Scientist: The target is an archaeal adenylate kinase: MIVVMGLPGAGKTTVLQGAMAGASGWKILNYGDLMFEIAKGEGLVSDRDEMRKLPVKQQKRVQDEVGDKLAGMKGRIILDTHCSVHTPTGYMPGLPFDQLRKLDIDYLVFVSAPAKDIVGRRKRDATRKRDSISIEEIESDSRVNISYLCAYSALSGATASIIMNADGKLEEAVGKLREIIKKVEEA

The starting nanobody, numbered sequentially along its chain, is: QVQLQESGGGLVQAGSSLRLACAATGSGLKILIGGWYRQAPGKQRGMVAIIDDEDEPNYADSVKGRFTISRDNAKNTVYLQMNSLKPEDTATYYCHAVIKEKIDGIMIDRNYWGQGTQVTVSS

In silico complex, binder last:
């Protein structure tokens, strides 16, 4: 299993999906999609917006079902997930130990970008909806997410890599992820 | 089953334009990212252009300013407008898409390739 995470606004989805062009036979699963489909199938929610309203007990139970489903899956899997969740009261791990230990992770990938490039990208999106974020906030968020990446690597034994998706460097970033995919295929 | 069908290739003179189309067939599908790749004889398949579900394009340096990628979500079709064609653009052009689909109650992102369409640019 390869786990792909990223800094918000770093272009993880584009890098991952671009790399899939050379990765036939791999399944890409999104953790949030798995959460939603299980919750919806059990009648706990009717749409994705209701997911944040689930009681903590039900969220944890759905997380356990996702972890068990992932552990039972065979073949070449790329898991697209959050490295962390930033809440008003602090950071939560995207892969808590109870879920991390269920997974047979070969490689952990963190897609990042220079803070100034992320600010520029957010300004383009903010013409639709106004959010402001500083370079300092992005750099602080990056440090916390990289700390979680290192913890996941230490606890799982999986190799960790950081891929920089700077403006104008998409092909290089895609190429680096494709090399990781090939290394896992050969093992 | 999702299938990708390319169209619009052919033989043209240098400086001409072509428009490639890639239509995804299937029900209840959503294209997350669409792209065009090309392969000349004796070379590896390389990215030409990619467009995501927010219509954000990315181009290879060799085609910037000449090629334009777009998508029509109502038709599940990705287009490549190729202007100012050069003999160096001669290749087989492949459509690629990553498509979100529901399989056995699970949402999965899967990638698909078209069969390829030949573009030949004569001097």
């Amino acid at each position: 299993m390869i786990v792909v995470m990223g800094l918000p606004g770093a272009g993880k989805t584009t890098v991952l999906q671009g790399a899939m062009a050379g990765a036939s036979g791999w399944k890409i699963l999104n953790y949030g999609d798995l959460m939603f489909e299980i919750a919806k199938g059990e009648g706990l929610v009717s749409d994705r917006d209701e997911m944040r309203k689930l009681p903590v007990k039900q969220q944890k139970r759905v997380q356990d079902e996702v972890g068990d489903k992932l552990a039972g899956m065979k073949g070449r899997i790329i898991l697209d997930t959050h490295c962390s969740v930033h809440t008003p009261t602090g950071y939560m791990p995207g892969l808590p130990f109870d879920q991390l230990r269920k997974l047979d992770i070969d490689y952990l990938v963190f897609v990042s970008a220079p803070a100034k490039d992320i600010v520029g990208r957010r300004k383009r999106d903010a013409t639709r909806k106004r959010d402001s974020i500083s370079i300092e906030e992005i750099e602080s968020d990056s440090r916390v997410n990289i700390s979680y990446l290192c913890a996941y690597s230490a606890l799982s034994g999986a190799t960790a890599s950081i891929i920089m998706n700077a403006d104008g460097k998409l092909e290089e970033a895609v190429g680096k992820l494709r090399e990781i995919i090939k290394k896992v295929e050969e093992a | 089953q999702v299938q990708l069908q390319e169209s619009g290739g052919g033989l043209v003179q240098a400086g001409s334009s072509l428009r490639l189309a890639c239509a995804a067939t299937g029900s209840g599908l959503k294209i997350l990212i669409g792209g065009w790749y090309r392969q000349a004889p004796g070379k590896q398949r390389g990215m030409v252009a990619i467009i995501d579900d927010e219509d954000e394009p990315n181009y290879a340096d060799s085609v910037k300013g000449r090629f334009t990628i777009s998508r029509d979500n109502a038709k599940n079709t990705v287009y490549l407008q190729m202007n100012s064609l050069k003999p160096e653009d001669t290749a087989t052009y492949y459509c690629h898409a990553v498509i979100k689909e529901k399989i056995d109650g699970i949402m999965i992102d899967r990638n698909y390739w078209g069969q390829g369409t030949q573009v030949t640019v004569s001097s």

Colleague: Every structure and binding outcome here is predicted by computation, not measured.

Scientist: Binder L32 in CDR1 rests against target Q17, and M107 in CDR3 against target D33 and E37. If the starting design acquires L32H/M107I, which way does predicted binding move?

Colleague: Upward, most likely, so this becomes the running best. I107 keeps both acidic neighbors, while H32 has no lasting contact. Binder G34 gains a backbone hydrogen bond to target Q17, though binder E56 loses its salt bridge to target R124. The binder may sit slightly differently, but neither change can be credited alone.

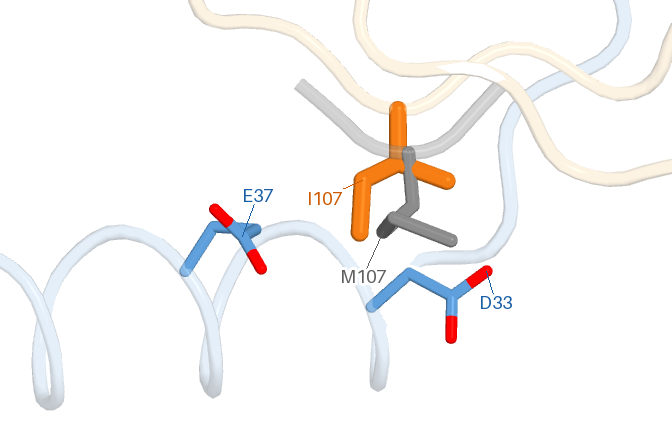
M107I beside target D33 and E37, with the old side chain gray, the new one orange and target residues blue. In every panel, a dashed line is a polar contact in that particular model; the discussion ignores those that don't recur across predictions.

Scientist: In CDR3, H96 touches target A21, and D109 pairs backbone to backbone with target I28, near target D33. Does H96N/D109H damage the modelled interface?

Colleague: Yes, binding likely suffers greatly, and both changes are dropped. No reliable binding pose emerges, so there are no contacts to show which is responsible.

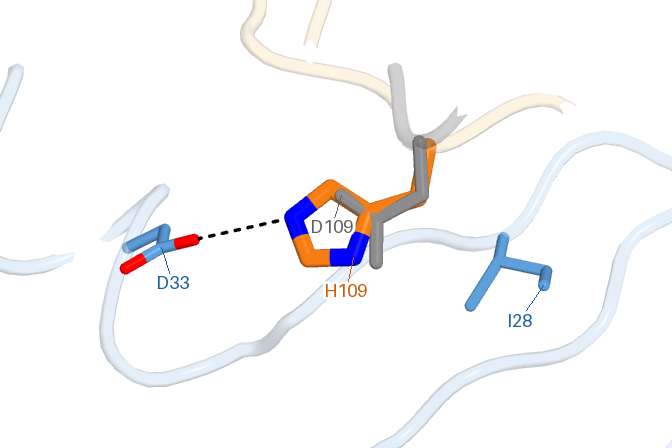
D109H with target I28 and D33.

Scientist: N58 in CDR2 hydrogen bonds to target T14 and touches L170, while I108 in CDR3 lies on target K27 and L29. Is N58Y/I108W tolerated without loss of predicted affinity?

Colleague: Yes, with predicted affinity about unchanged, so the running best stays. W108 additionally reaches target I28 and I77. Y58 keeps its neighbors but loses the hydrogen bond, and binder G34 loses its bond too. Gains and losses may cancel.

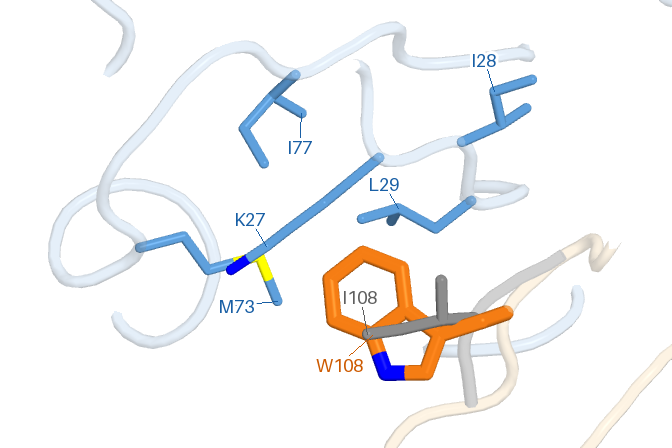
I108W among target K27, I28, L29, M73 and I77.

Scientist: G34 in CDR1 bonds to target Q17 through its backbone, and N111 in CDR3 sits against target M20. How would G34L/N111Y change predicted engagement?

Colleague: It is expected to weaken sharply, so neither is kept. The binder finds no convincing placement. Both changes add bulk beside a target helix, so crowding is a plausible cause.

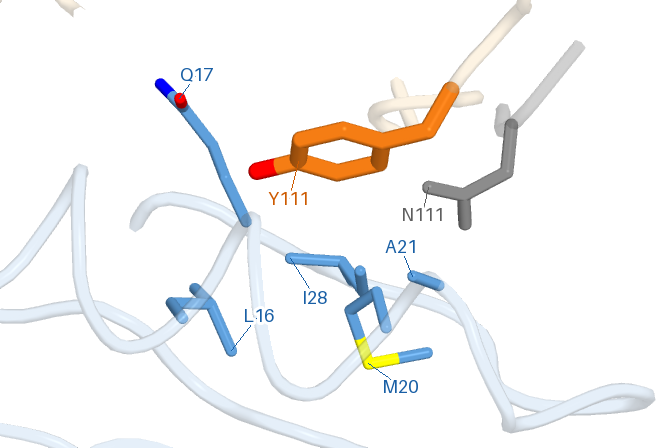
N111Y with target L16, Q17, M20, A21 and I28.

Scientist: Binder I33 contacts target T13 and Q17, next to G34 and its bond to Q17. Where does predicted binding go with I33L/G34L?

Colleague: Steeply downward, most likely, and the design is set aside. Again the pose is uncertain. G34L is common to these two designs, suggesting little room for leucine there, although it never appears alone.

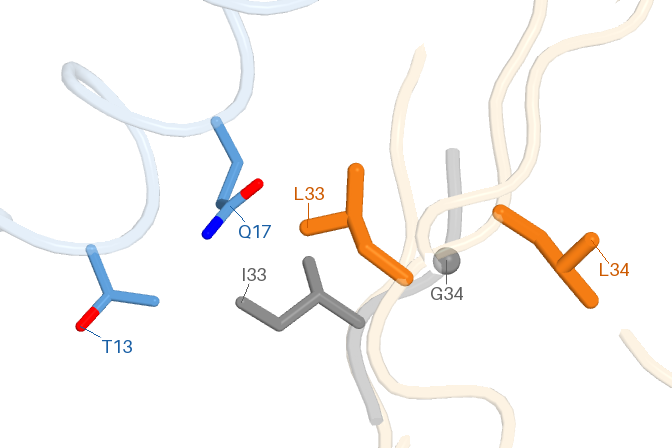
I33L/G34L beside target T13 and Q17.

Scientist: Binder D109 lies along target I28, with its negative charge close to target D33. Does D109Y hurt the modelled interface?

Colleague: No, it likely benefits binding greatly, and it joins the running best. Y109 keeps the backbone pairing, and both touches and hydrogen bonds to D33. Replacing a repelling charge with a hydrogen bond donor probably helps. Binder Y37 and H96 also gain bonds to target Q17, and binder D53 to target T13, while binder K100 loses its salt bridge to D33 and G34 its bond to Q17.

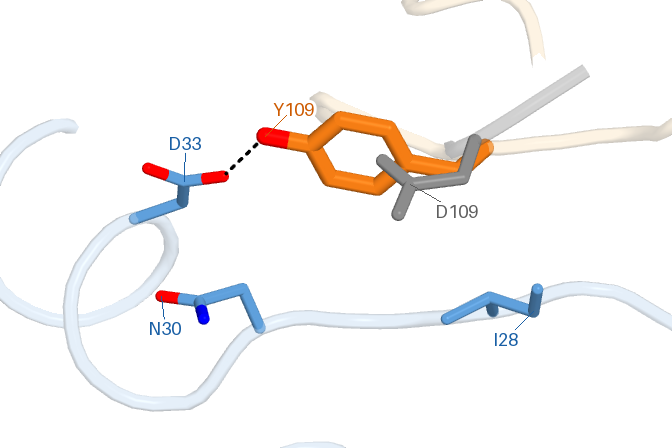
D109Y with target I28, N30 and D33.

Scientist: In CDR3, G105 only grazes target E37, and R110 hardly reaches target W26. Is predicted affinity preserved with G105E/R110L?

Colleague: No, much of the predicted affinity is lost, so both are dropped. L110 settles against target K27, and E105 still just brushes E37. Binder H96 loses its hold on target Q17, and N111 its bond to the target M20 backbone. Losing a flexible glycine or adding an acid near E37 could disturb the loop, but R110L may contribute too.

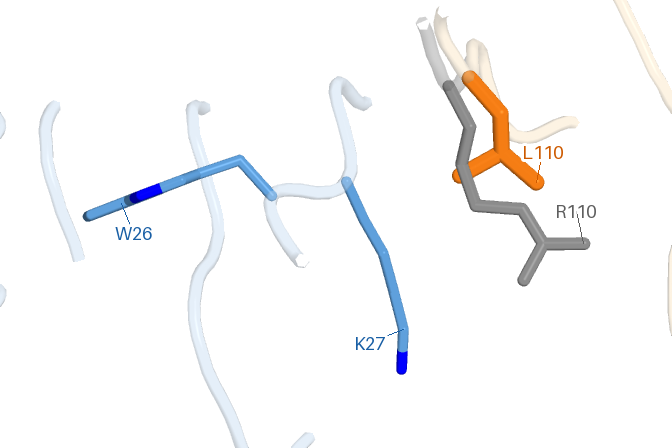
R110L beside target W26 and K27.

Scientist: Binder G34 now only skims target Q17, while Y109 touches target I28 and bonds to D33. What does G34E/Y109A do to predicted engagement?

Colleague: It likely weakens it greatly, and the running best stands. A109 retains the backbone pairing but cannot reach D33, and E34 finds no stable partner. Binder Y37 also loses its bond to Q17. A shorter side chain at 109 and a larger one at 34 could each be costly.

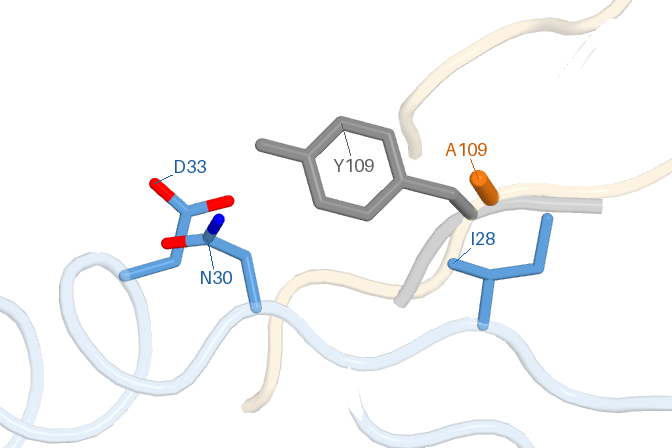
Y109A with target I28, N30 and D33.

Scientist: Binder N58 rests on target L170, and I103 in CDR3 has no consistent contact. Which way would N58T/I103E move predicted binding?

Colleague: Upward, most likely, and both are carried forward. T58 stays on L170, while E103 forms a salt bridge with target K27. Binder I106 also picks up target L34, and R110 approaches K27 despite their like charges. The new charge pair is an appealing explanation, though it isn't separated from N58T.

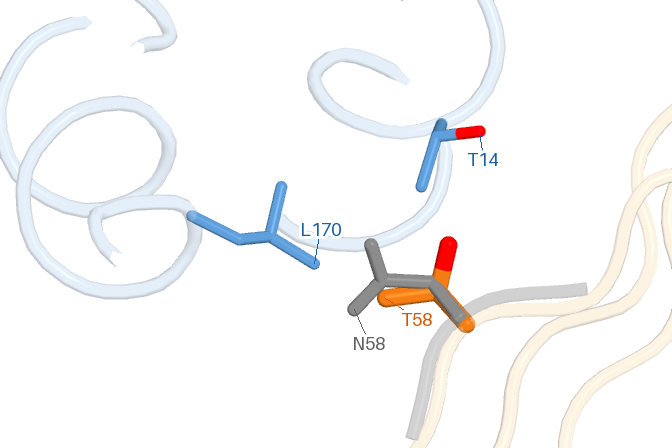
N58T with target T14 and L170.

Scientist: Binder I33 sits on target T13 and Q17, and Y109 bonds to target I28 and D33. Would I33Y/Y109T harm the modelled interface?

Colleague: Yes, binding likely suffers badly, so neither stays. Y33 keeps the same neighbors, and T109 holds I28 but loses D33. Binder K100 regains its salt bridge to D33, yet the bonds from binder Y37 and H96 to Q17, and from D53 to T13, disappear. The larger ring may displace the target helix, or threonine may be too short.

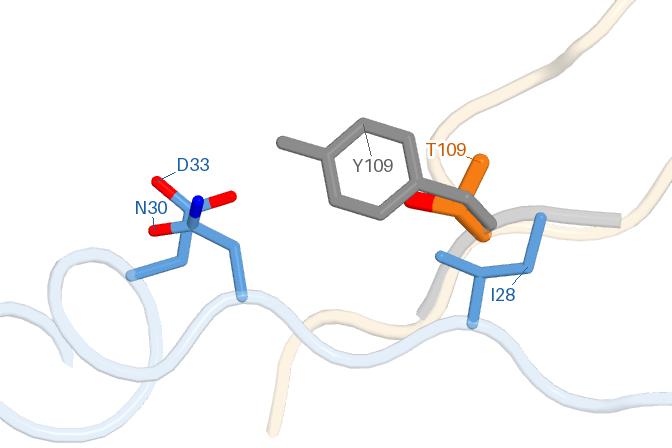
Y109T with target I28, N30 and D33.

Scientist: E54 in CDR2 forms a salt bridge with target R128, close to the acidic D125. Is E54D tolerated in the predictions?

Colleague: Yes, with predicted affinity essentially unchanged, so the running best keeps E54. The shorter acid has the same attraction and repulsion, suggesting that length matters little here.

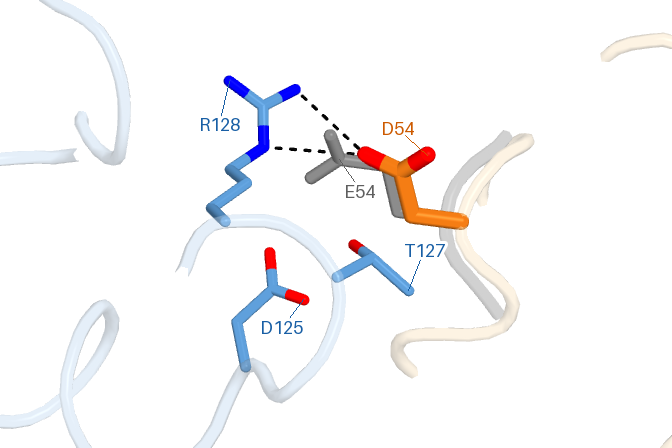
E54D near target D125, T127 and R128.

Scientist: V98 in CDR3 touches target Q17, and binder Y109 still bonds to target I28 and D33. How would V98I/Y109M alter predicted engagement?

Colleague: It is expected to strengthen it, giving a new running best. I98 reaches target L16, M20 and I28 as well as Q17. M109 keeps the backbone pairing and adds target L29 and N30, giving up the bond to D33, which binder K100 bridges again. Fuller hydrophobic packing between the target's helix and strand probably helps, though the two changes aren't separated.

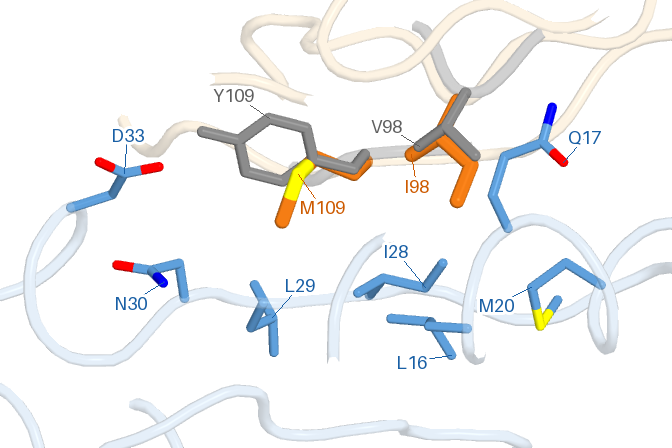
V98I/Y109M among target L16, Q17, M20, I28, L29, N30 and D33.

Scientist: Binder I107 leans on target E37, and M109 lies along target I28, L29 and N30. With I107R/M109K, where does predicted binding head?

Colleague: Far downward, most likely, and both are discarded. R107 makes a salt bridge with E37, but K109 loses L29 and N30. Binder D53, T58 and I98 also lose target T13, L170 and L16, respectively. Partly burying a charge at 109 may cost more than the new bridge returns.

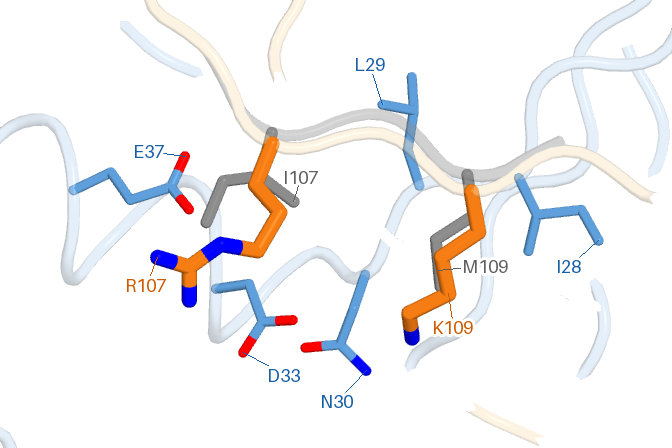
I107R/M109K with target I28, L29, N30, D33 and E37.

Scientist: Binder M109 covers that stretch of target strand, and R110 sits near the similarly charged target K27. Does M109Y/R110N damage the modelled interface?

Colleague: Yes, binding likely suffers greatly, so the running best is unchanged. Y109 bonds to target D33 again but loses L29 and N30, and N110 makes only glancing contact with target W26 and K27. Binder I98 loses target L16 and I28. Tyrosine served well earlier, so it may fit poorly alongside I98, or R110 may matter in a way its contacts don't explain.

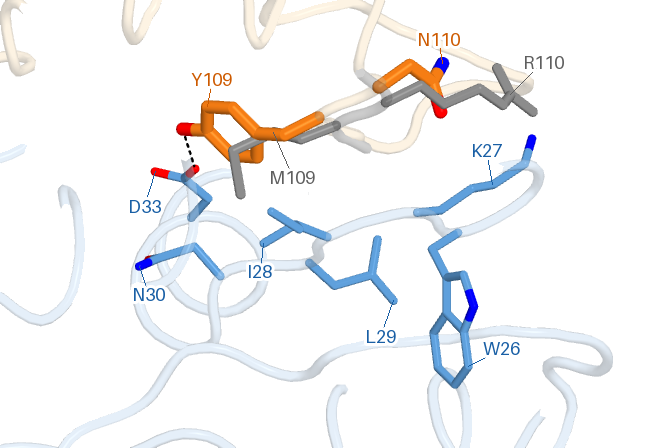
M109Y/R110N with target W26, K27, I28, L29, N30 and D33.

Scientist: D53 in CDR2 hydrogen bonds to target T13. Does predicted affinity survive D53E?

Colleague: Yes, it is expected to stay about level, and D53 is retained. E53 keeps the bond and adds packing against T13, while binder T58 loses target L170. Either acid seems able to accept this hydrogen bond.

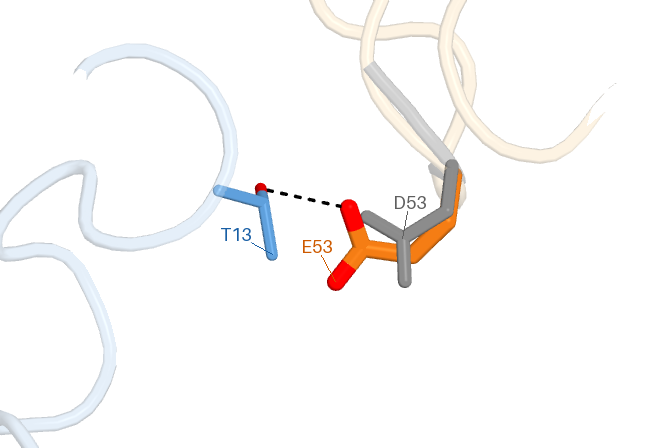
D53E beside target T13.

Scientist: Which design is best overall?

Colleague: The one carrying L32H/N58T/V98I/I103E/M107I/D109M relative to the start. It is predicted to bind far better, with a confidently modelled interface. Its sequence is: QVQLQESGGGLVQAGSSLRLACAATGSGLKIHIGGWYRQAPGKQRGMVAIIDDEDEPTYADSVKGRFTISRDNAKNTVYLQMNSLKPEDTATYYCHAIIKEKEDGIIIMRNYWGQGTQVTVSS

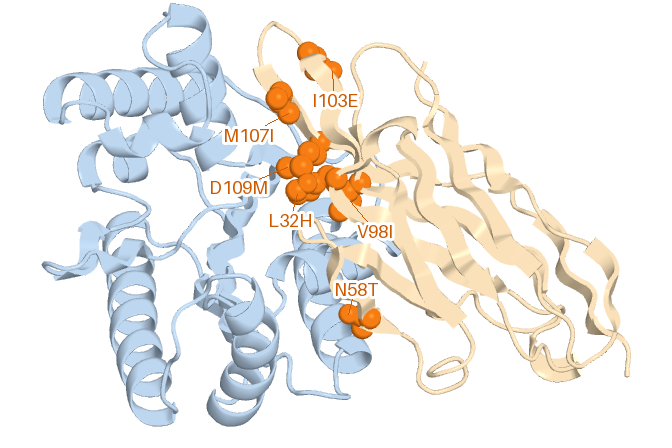
The final complex, with the target pale blue, the binder pale orange and side chains differing from the start as orange spheres.

Scientist: What does this target want from a binder?

Colleague: The predictions favor a CDR3 that pairs with the target strand at I28 and packs against the helix carrying Q17, M20 and A21. At binder 109 they favor a long, uncharged side chain, tyrosine with V98 or methionine with I98. Isoleucines at 106 to 108 cover target L34, K69, E37, K27 and L29. Polar anchors surround this core: binder Y37 and H96 bond to target Q17, N111 and W113 to the backbone around M20 to A23, and an acid at 53 to T13. Binder K100 and E103 complement target D33 and K27.

The clearest thing to avoid is aspartate at 109, close to target D33. The predictions also disfavor designs with a short side chain or lysine there, added bulk at 34, or replacements for I33, H96, R110 or N111, although those changes all come in pairs, leaving individual blame uncertain.